# Designing a minibinder against RuvA

The target is the Holliday junction branch migration complex subunit RuvA, from Candidatus Uhrbacteria.

Target sequence: MIMRLHGTVIDNGVDWMLIDVGGVGYRVDAALALTSQFRKGDEATVWTHEIIRDDKRSIFGFANKDDLELFWKLITVNGVGPKVAQKILGVCPAEEVRRNVAEGSAEFLTKVPGVGKKTAQKIVLELHGSINLDDITDVYAAASIEDKEIIDALTSLGYAPREARDMAASLPEGLKTIEEKIKAVLQTTA

Starting binder: MSEEEREILKRLLEALERLEESFEERSEEGDDDEDIGPEYRKQLKRMLKKFEDLDDNNYTLPEKFEHVEDFDDYTLYQFILVLKRMIKRRLA

Predicted structure:
């Protein structure tokens, strides 16, 4: 089972990438948030889930392992297939999904075209308690009040909570404002 | 980044937030299968062009947007969200 690809982007579109790995071209279905990060010739690492259906092989790609793990949880919900799960993660950042599911709130999912209220409520109900609150709690429990503000800002920009903590932890000393700290972090990752 | 460029980005972000709200309202009212209309596509093209002029690091998004007339509502919604995120990162 192909779970991760590292190679050169040969081509990409809005919802797909073609990644060359040692002379083998893999077509990966991916959301725009991922495909928009790469040009032809760029090096890419993507986390994948392979599905074989009706003699057709599909590879779904994600920016990180946390997104792939949330995708796995989503596809366990009856009535939620790989395409619907990818649509959800293409519109809703993973941390938004985890937070709202932990809170029991389904309304955020209705903004996803093709996800109705019944499906949204089923997702939240079936995933409630399976989301690892220790990942979220662990990130914020180790943070100062100012670090929590930085972590919140970075997650609202689309970074995973653990990634945001690591970015905040790499800040040079002497920065005074949250804005200076965010600017410094984004300069090192851009 | 100059103060003029920052003000332009703030205005683009406000316009994208309004467009996002309009798109979400259509989806909630059960109009999910309706096209968002040529005016929304025209506005997105203008916003992308203005952002491209201000952000040297975004080489792939404008190319993907050249075929916007062929995109469904889900794809257009993703463009709104991605562009909004990119502007927020630049303003931060």
């Amino acid at each position: 089972m192909i779970m991760r690809l590292h190679g050169t982007v040969i081509d990409n579109g809005v919802d797909w990438m073609l990644i060359d790995v040692g002379g083998v071209g893999y077509r990966v279905d991916a959301a725009l948030a991922l495909t928009s990060q790469f040009r032809k010739g760029d090096e890419a690492t993507v986390w994948t889930h392979e599905i074989i259906r009706d003699d057709k092989r599909s590879i779904f790609g994600f920016a990180n392992k946390d997104d792939l793990e949330l995708f796995w949880k989503l596809i366990t919900v009856n009535g939620v297939g790989p395409k619907v799960a990818q649509k959800i993660l293409g519109v809703c950042p993973a941390e938004e999904v985890r937070r709202n599911v932990a809170e029991g709130s389904a309304e955020f999912l209705t903004k996803v075209p093709g996800v109705g209220k019944k499906t949204a409520q089923k997702i939240v109900l079936e995933l409630h308690g399976s989301i690892n609150l220790d990942d979220i709690t662990d990130v914020y429990a180790a943070a100062s009040i100012e670090d929590k503000e930085i972590i919140d800002a970075l997650t609202s920009l689309g970074y995973a909570p653990r990634e945001a903590r690591d970015m905040a932890a790499s800040l040079p000393e002497g920065l005074k404002t949250i804005e200076e700290k965010i600017k410094a972090v984004l300069q090192t990752t851009a | 980044m100059s103060e003029e460029e920052r003000e332009i980005l703030k205005r683009l972000l406000e316009a994208l937030e309004r467009l996002e709200e309009s798109f979400e309202e259509r989806s909630e009212e059960g109009d999910d299968d309706e096209d968002i209309g040529p005016e929304y596509r025209k506005q997105l093209k203008r916003m992308l062009k203005k952002f491209e002029d201000l952000d040297d690091n975004n080489y792939t998004l404008p190319e993907k947007f050249e075929h916007v007339e062929d995109f469904d509502d889900y794809t257009l919604y993703q463009f709104i969200l991605v562009l909004k995120r990119m502007i927020k990162r630049r303003l931060a």

All structures and binding effects here are computed predictions; none has been measured.

## Candidate 1

Can you tell me if swapping the binder's threonine 60 to serine compromises binding?

Prediction: No, binding stays about the same. In its loop, Thr60 hydrogen-bonds to the backbone of target Ser36 and rests against Arg39. Serine bonds to the backbone of Phe38 instead, while binder Lys64 gains a backbone partner in target Thr35. The trade appears even, and the starting binder remains the working design.

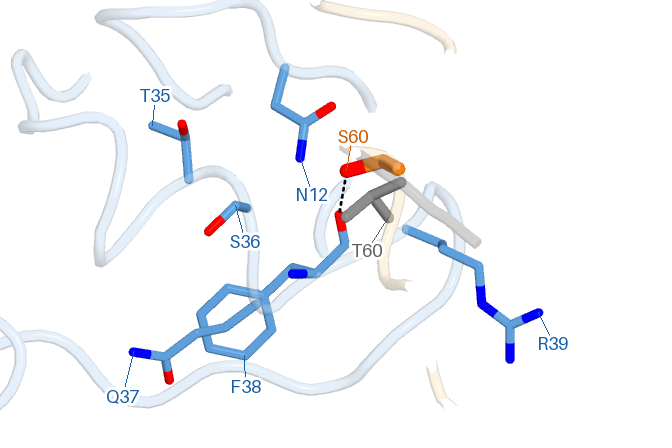
Threonine 60 (gray) to serine (orange), with target residues including Ser36, Phe38 and Arg39 in blue. The close-ups each come from a single predicted structure, whose polar contacts are dashed; some don't hold up in repeat predictions, and the text doesn't count them.

## Candidate 2

Judge the phenylalanine 71 to leucine variant: does binding drop?

Prediction: Yes, it drops. The binder's Phe71, in a loop, lies against target Val14. With leucine, the complex cannot be modelled reliably, perhaps because the smaller side chain covers that valine less well. Phe71 stays.

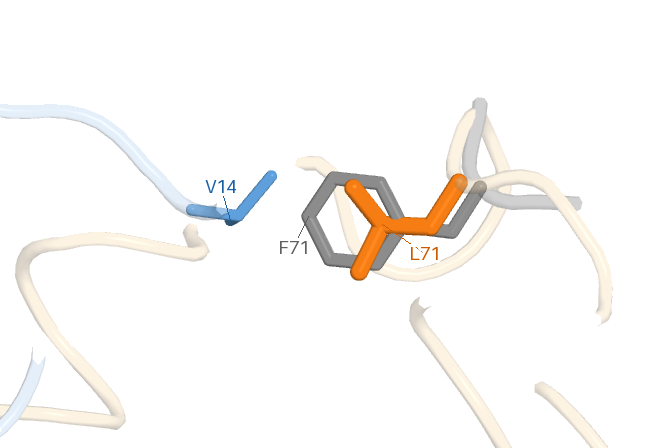
Phenylalanine 71 to leucine, beside target Val14.

## Candidate 3

Does swapping lysine 64 to leucine disrupt association with the target?

Prediction: No, association is promoted. On the binder's third helix, Lys64 hydrogen-bonds to target Asn12 and contacts Gly13, Val14, Leu32 and Thr35. Leucine only grazes these residues and Ser36, so added contact is not the explanation. This largely nonpolar patch may favor an uncharged hydrocarbon side chain. Leu64 joins the working design.

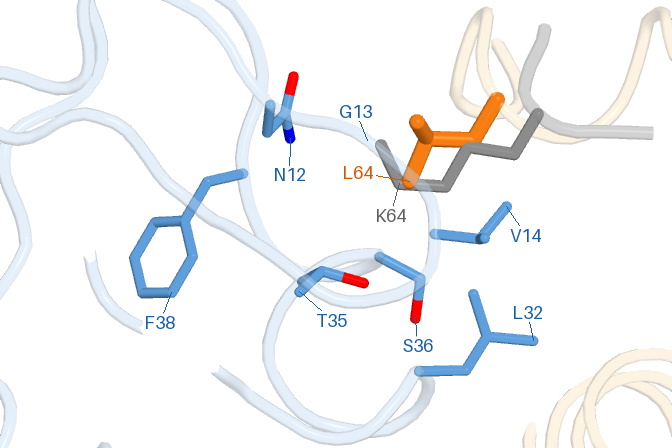
Lysine 64 to leucine, near target Asn12, Gly13, Val14 and Leu32.

## Candidate 4

Can I order arginine 85 to tryptophan with lysine 88 to methionine without worrying about losing binding?

Prediction: Yes, binding should improve. Neither original residue, both on the binder's fourth helix, touches the target consistently. Trp85 now lies against target Val91 and Pro93, while Met88 finds no lasting partner. Covering nonpolar surface plausibly helps, but the swaps come together and neither can take sole credit. Both are kept.

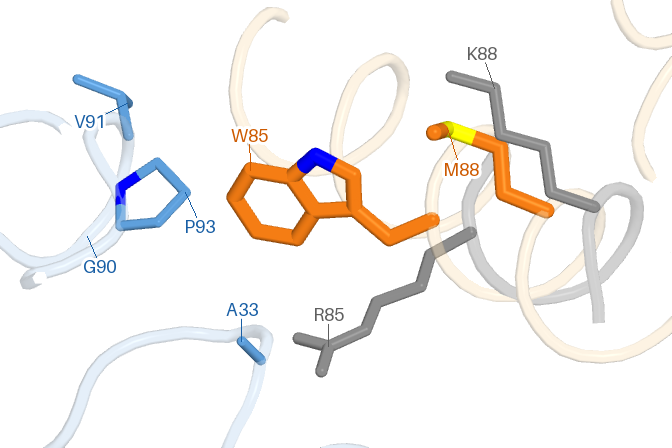
Arginine 85 to tryptophan and lysine 88 to methionine, with target Val91 and Pro93.

## Candidate 5

Can you tell me if returning leucine 64 to lysine compromises binding?

Prediction: Yes, binding is severely compromised. Leu64 now sits against target Gly13 and Ser36, and restoring lysine leaves no dependable model of the complex. This supports the idea that a charge is costly to bury here. Leu64 stays.

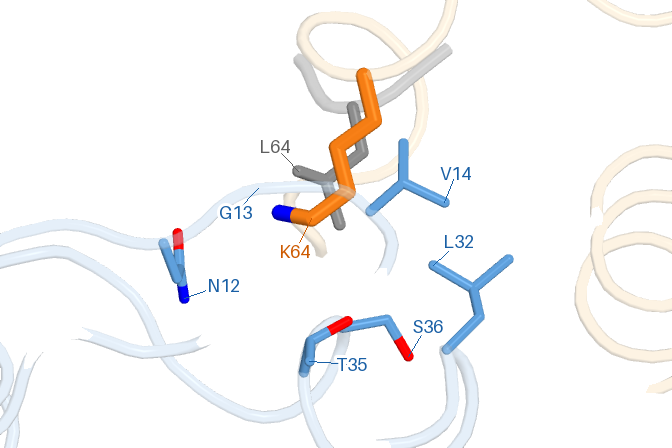
Leucine 64 to lysine, near target Gly13 and Ser36.

## Candidate 6

Judge the variant combining glutamate 24 to glutamine and tyrosine 59 to tryptophan: does binding drop?

Prediction: Yes, it drops. Glu24, on the binder's first helix, leans on target Lys111, which glutamine hardly reaches. Loop position 59 has no consistent target contact with either ring. Losing a negative charge beside lysine could matter, but the two effects cannot be separated. Neither swap is kept.

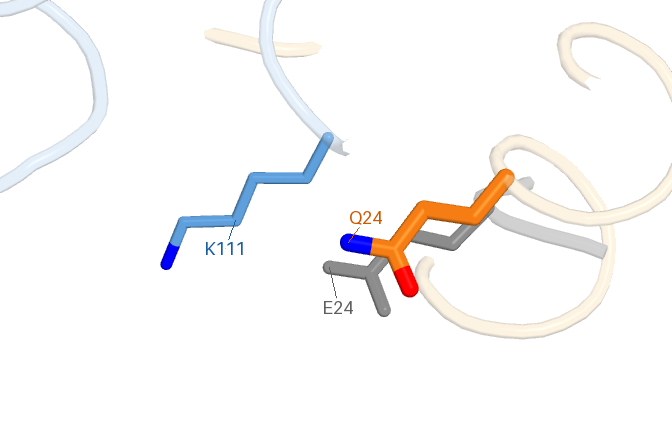
Glutamate 24 to glutamine, beside target Lys111.

## Candidate 7

Does leucine 61 to methionine, together with glutamine 78 to valine, disrupt association?

Prediction: Yes, association is badly disrupted. Leu61 on the binder's third helix and Gln78 on its fourth both contact target Leu32, and Gln78 also hydrogen-bonds to its backbone. The variant has no reliable placement. Valine's side chain cannot make that bond, though methionine may share the blame. Both swaps are discarded.

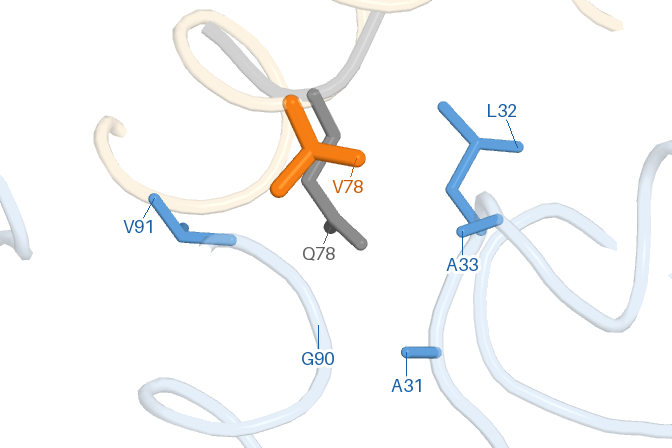
Glutamine 78 to valine, near target Ala31, Leu32 and Ala33.

## Candidate 8

Can I order phenylalanine 79 to tyrosine without worrying about losing binding?

Prediction: No, binding likely drops sharply. Phe79, on the binder's fourth helix, nestles against target Val14 and Leu32. With tyrosine, the binder's placement becomes uncertain. The added hydroxyl may find neither room nor a partner between these hydrophobic side chains. Phe79 stays.

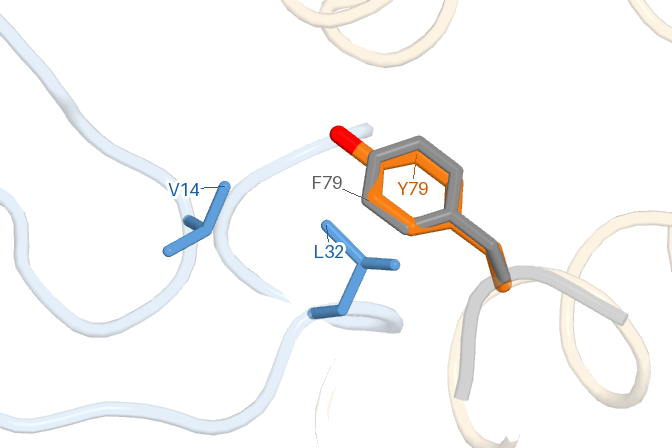
Phenylalanine 79 to tyrosine, laid onto the earlier pose beside target Val14 and Leu32.

## Candidate 9

Can you tell me if threonine 60 to asparagine compromises binding?

Prediction: It doesn't; it strengthens it. In the working design, Thr60 hydrogen-bonds to the backbone of target Phe38. Asparagine keeps that bond, adds one to Asn12, pairs backbone to backbone with Ser36, and nestles against Ser36, Phe38 and Arg39. Its amide both donates and accepts hydrogen bonds, and probably reaches partners that threonine and serine miss. Asn60 is carried forward.

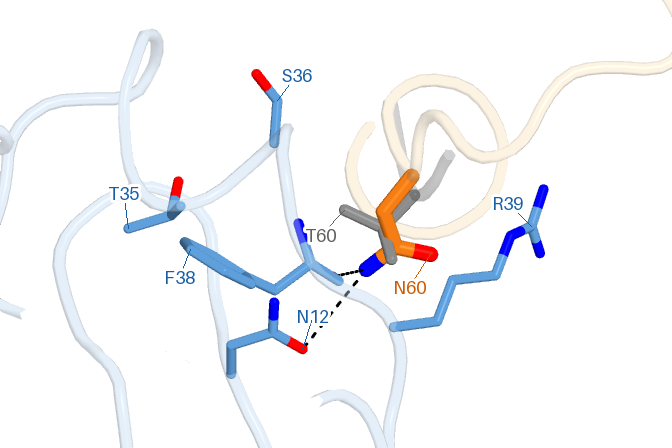
Threonine 60 to asparagine, among target Asn12, Ser36, Phe38 and Arg39.

## Candidate 10

Judge the glutamine 78 to glutamate variant: does binding drop?

Prediction: Yes, it drops. Glutamate is modelled with the same contact and backbone hydrogen bond to target Leu32, but binder Phe79 loses touch with target Val14. Burying a charge in place of a neutral amide may be the cost. Gln78 stays.

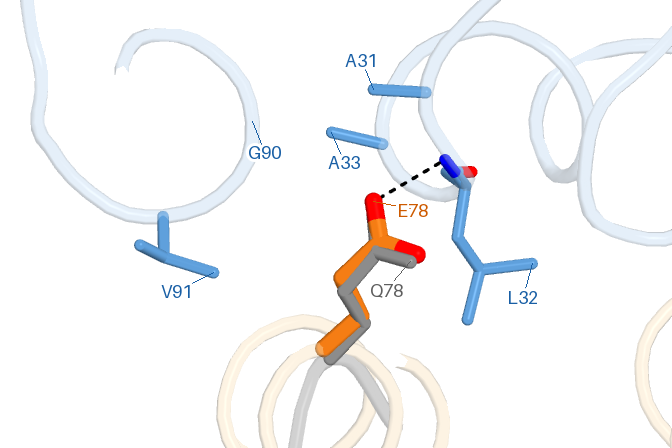
Glutamine 78 to glutamate, near target Leu32 and Val91.

## Candidate 11

Does glutamate 63 to isoleucine disrupt association?

Prediction: Yes, association weakens. Glu63, on the binder's third helix, just brushes target Lys40. Isoleucine instead skims the patch around Val14 and Thr35, and the binder shifts. Its Leu64 trades target Gly13 and Val14 for Leu32, its Leu61 loses Leu32, and its His67 gains Val14. The swap seems to unsettle a good fit and is not kept.

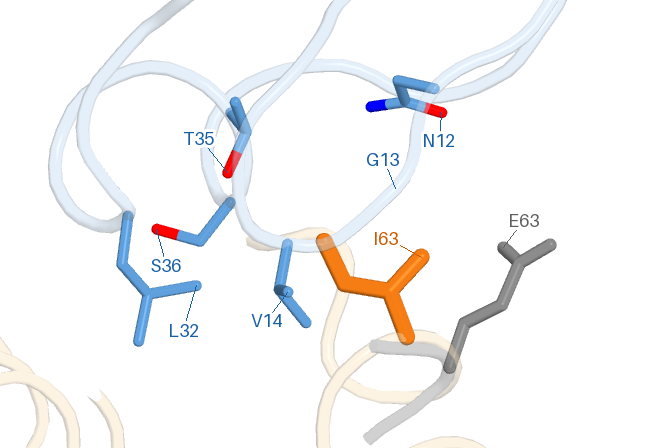
Glutamate 63 to isoleucine near target Val14 and Thr35, with the old binder laid onto the new pose.

## Candidate 12

Can I order phenylalanine 79 to leucine without worrying about losing binding?

Prediction: No, binding likely falls steeply. Leucine still touches target Leu32 but misses Val14. Binder residues Asn60, Leu61 and Leu64 also lose contacts, and binder Glu28 comes close to the like-charged target Glu107. Alongside the tyrosine result, this suggests the site needs a full ring with no polar tip. Phe79 stays.

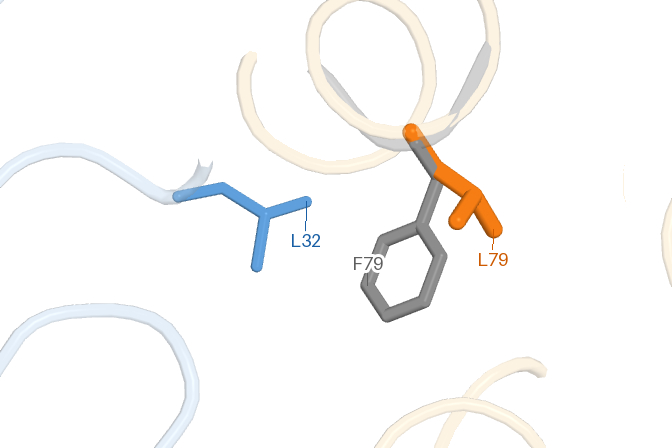
Phenylalanine 79 to leucine beside target Leu32, with the old binder laid onto the new pose.

## Candidate 13

Can you tell me if leucine 64 to histidine compromises binding?

Prediction: Yes, binding suffers greatly. Leu64 rests on target Gly13, Val14 and Ser36, whereas histidine yields no trustworthy bound arrangement. Like lysine, it brings polar nitrogen to a spot that seems to prefer hydrocarbon. Leu64 stays.

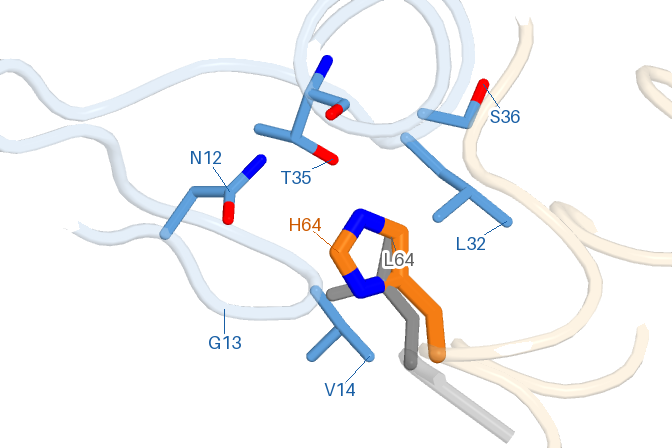
Leucine 64 to histidine, laid onto the earlier pose near target Gly13, Val14 and Ser36.

## Candidate 14

Judge the glutamine 78 to isoleucine variant: does binding drop?

Prediction: Yes, it drops sharply. The binder can no longer be placed with confidence. Isoleucine's side chain cannot replace the hydrogen bond to the backbone of target Leu32. Taken with the valine and glutamate variants, this suggests a need for a side chain both polar and neutral. Gln78 stays.

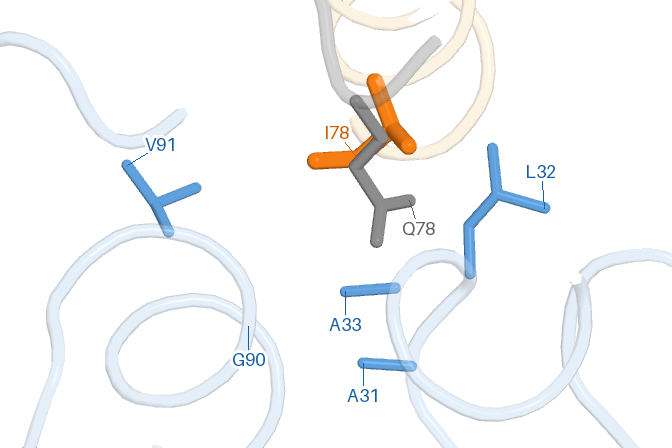
Glutamine 78 to isoleucine, near target Leu32 and Ala33.

## Candidate 15

Does glutamate 17 to tyrosine disrupt association?

Prediction: No, association is promoted. Glu17, on the binder's first helix, has no lasting target contact, and tyrosine only brushes target Glu149. Binder residues Leu64, Phe71 and Thr75 even lose contact with target Val14. The contacts do not explain the gain, although removing a negative charge near Glu149 might help. Tyr17 joins the working design.

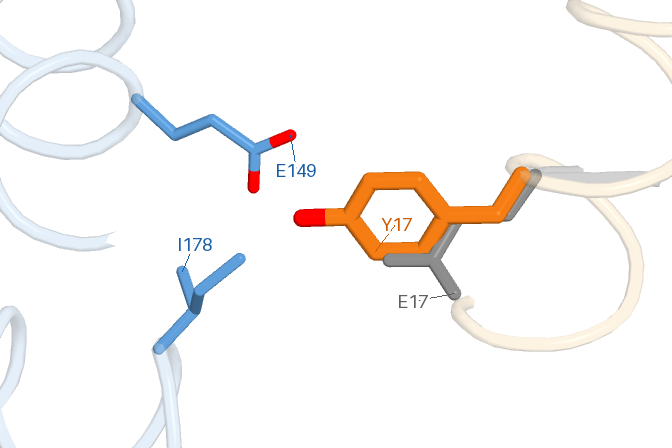
Glutamate 17 to tyrosine near target Glu149 and Ile178, with the old binder laid onto the new pose.

## Candidate 16

With Tyr17 in place, can I order glutamine 78 to glutamate without worrying about losing binding?

Prediction: No, binding likely drops a great deal. Glutamate keeps the bond to target Leu32 and adds contacts with Ala31 and Val91, but the binder shifts. Despite some gains elsewhere, its Asn60 lets go of target Ser36, and its Tyr59 loses a backbone hydrogen bond to target Arg39. Extra contacts apparently cannot pay for a charge among nonpolar residues. Gln78 stays.

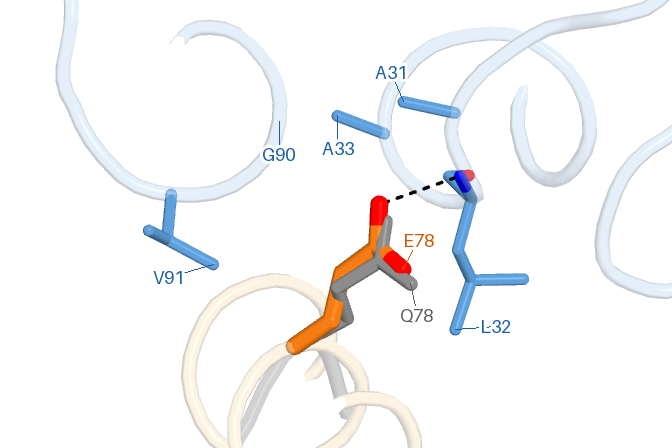
Glutamine 78 to glutamate, among target Ala31, Leu32 and Val91.

## Candidate 17

Can you tell me if tyrosine 59 to glutamate compromises binding?

Prediction: Yes, binding is heavily compromised. Tyr59 now lies against target Gln37 and hydrogen-bonds through its backbone to Arg39. Glutamate keeps only that bond. The binder shifts, its Asn60 loses target Ser36 and Arg39, and its Lys10 approaches the like-charged target Lys183. The ring may help seat this loop, and Tyr59 stays.

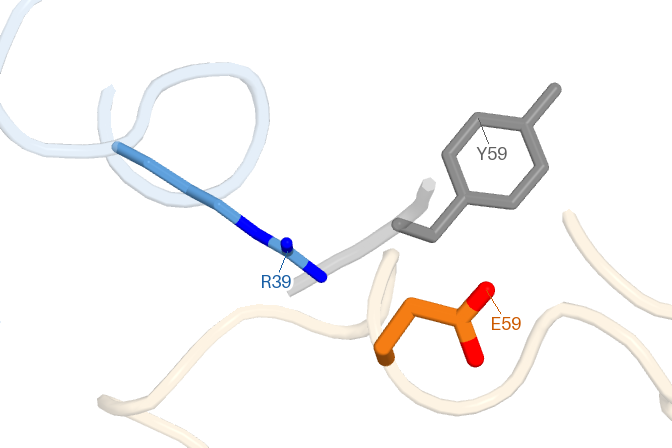
Tyrosine 59 to glutamate beside target Arg39, with the old binder laid onto the new pose.

## Candidate 18

Judge the variant combining glutamate 14 to glycine and arginine 18 to valine: does binding drop?

Prediction: Yes, it drops. Neither position, on the binder's first helix, touches the target consistently before or after, and binder Leu64 and Phe71 actually regain target Val14. Contacts do not account for the loss. Glycine and valine are both poorer helix formers than the originals, so the helix may weaken. Neither swap is kept.

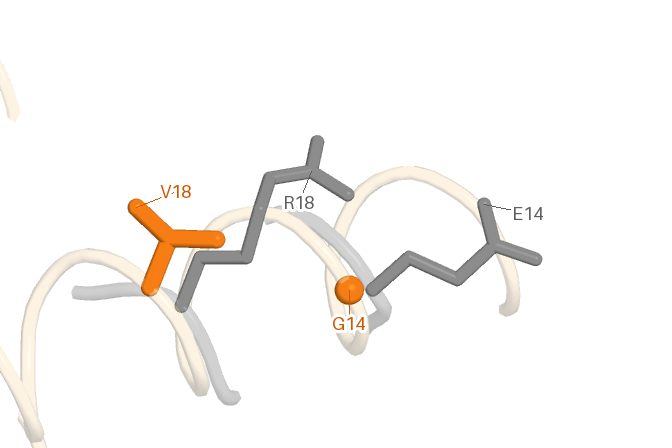
Glutamate 14 to glycine and arginine 18 to valine, with no target residue close enough to show.

## What this target wants from a binder

The best design is candidate 15, which carries Tyr17, Asn60, Leu64, Trp85 and Met88. It is predicted to bind far better than the starting binder, with a confidently modelled interface.

Final binder: MSEEEREILKRLLEALYRLEESFEERSEEGDDDEDIGPEYRKQLKRMLKKFEDLDDNNYNLPELFEHVEDFDDYTLYQFILVLKWMIMRRLA

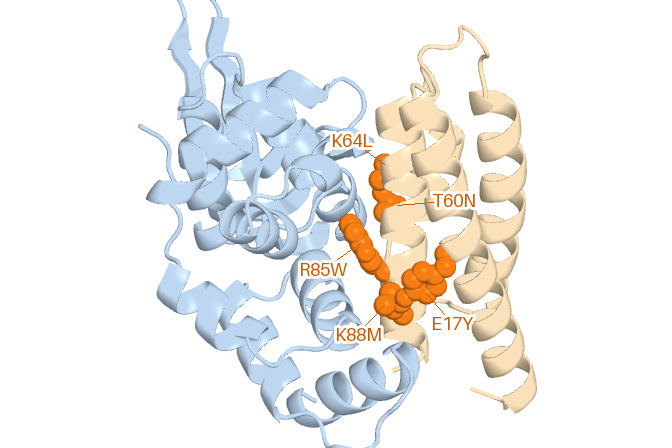
The final complex, with the target pale blue, the binder pale orange and the changed side chains as orange spheres.

The predictions favor hydrophobic cover around target Val14 and Leu32, supplied by binder Leu61, Leu64, Val68, Phe79 and Val82. Within that patch, they favor the neutral amide of binder Gln78, bonded to the target's backbone. In the nearby binder loop, they favor a ring at 59 and asparagine at 60, against target residues Ser36 to Arg39.

The binder's fourth helix extends the modelled interface. Its Tyr74, Tyr77 and Leu81 cover target Val91, its Trp85 meets Pro93, Ser156 and Leu157, and its Met88 meets Ala153. The last two binder residues are supported only as a pair. On the first helix, binder Glu24 rests against target Lys111, and tyrosine is favored at 17 for unclear reasons.

The predictions argue against lysine or histidine at binder position 64, an acidic or branched nonpolar side chain at 78, and leucine or tyrosine at 79. They also disfavor leucine at 71, glutamate at 59, isoleucine at 63, and glycine at 14 paired with valine at 18.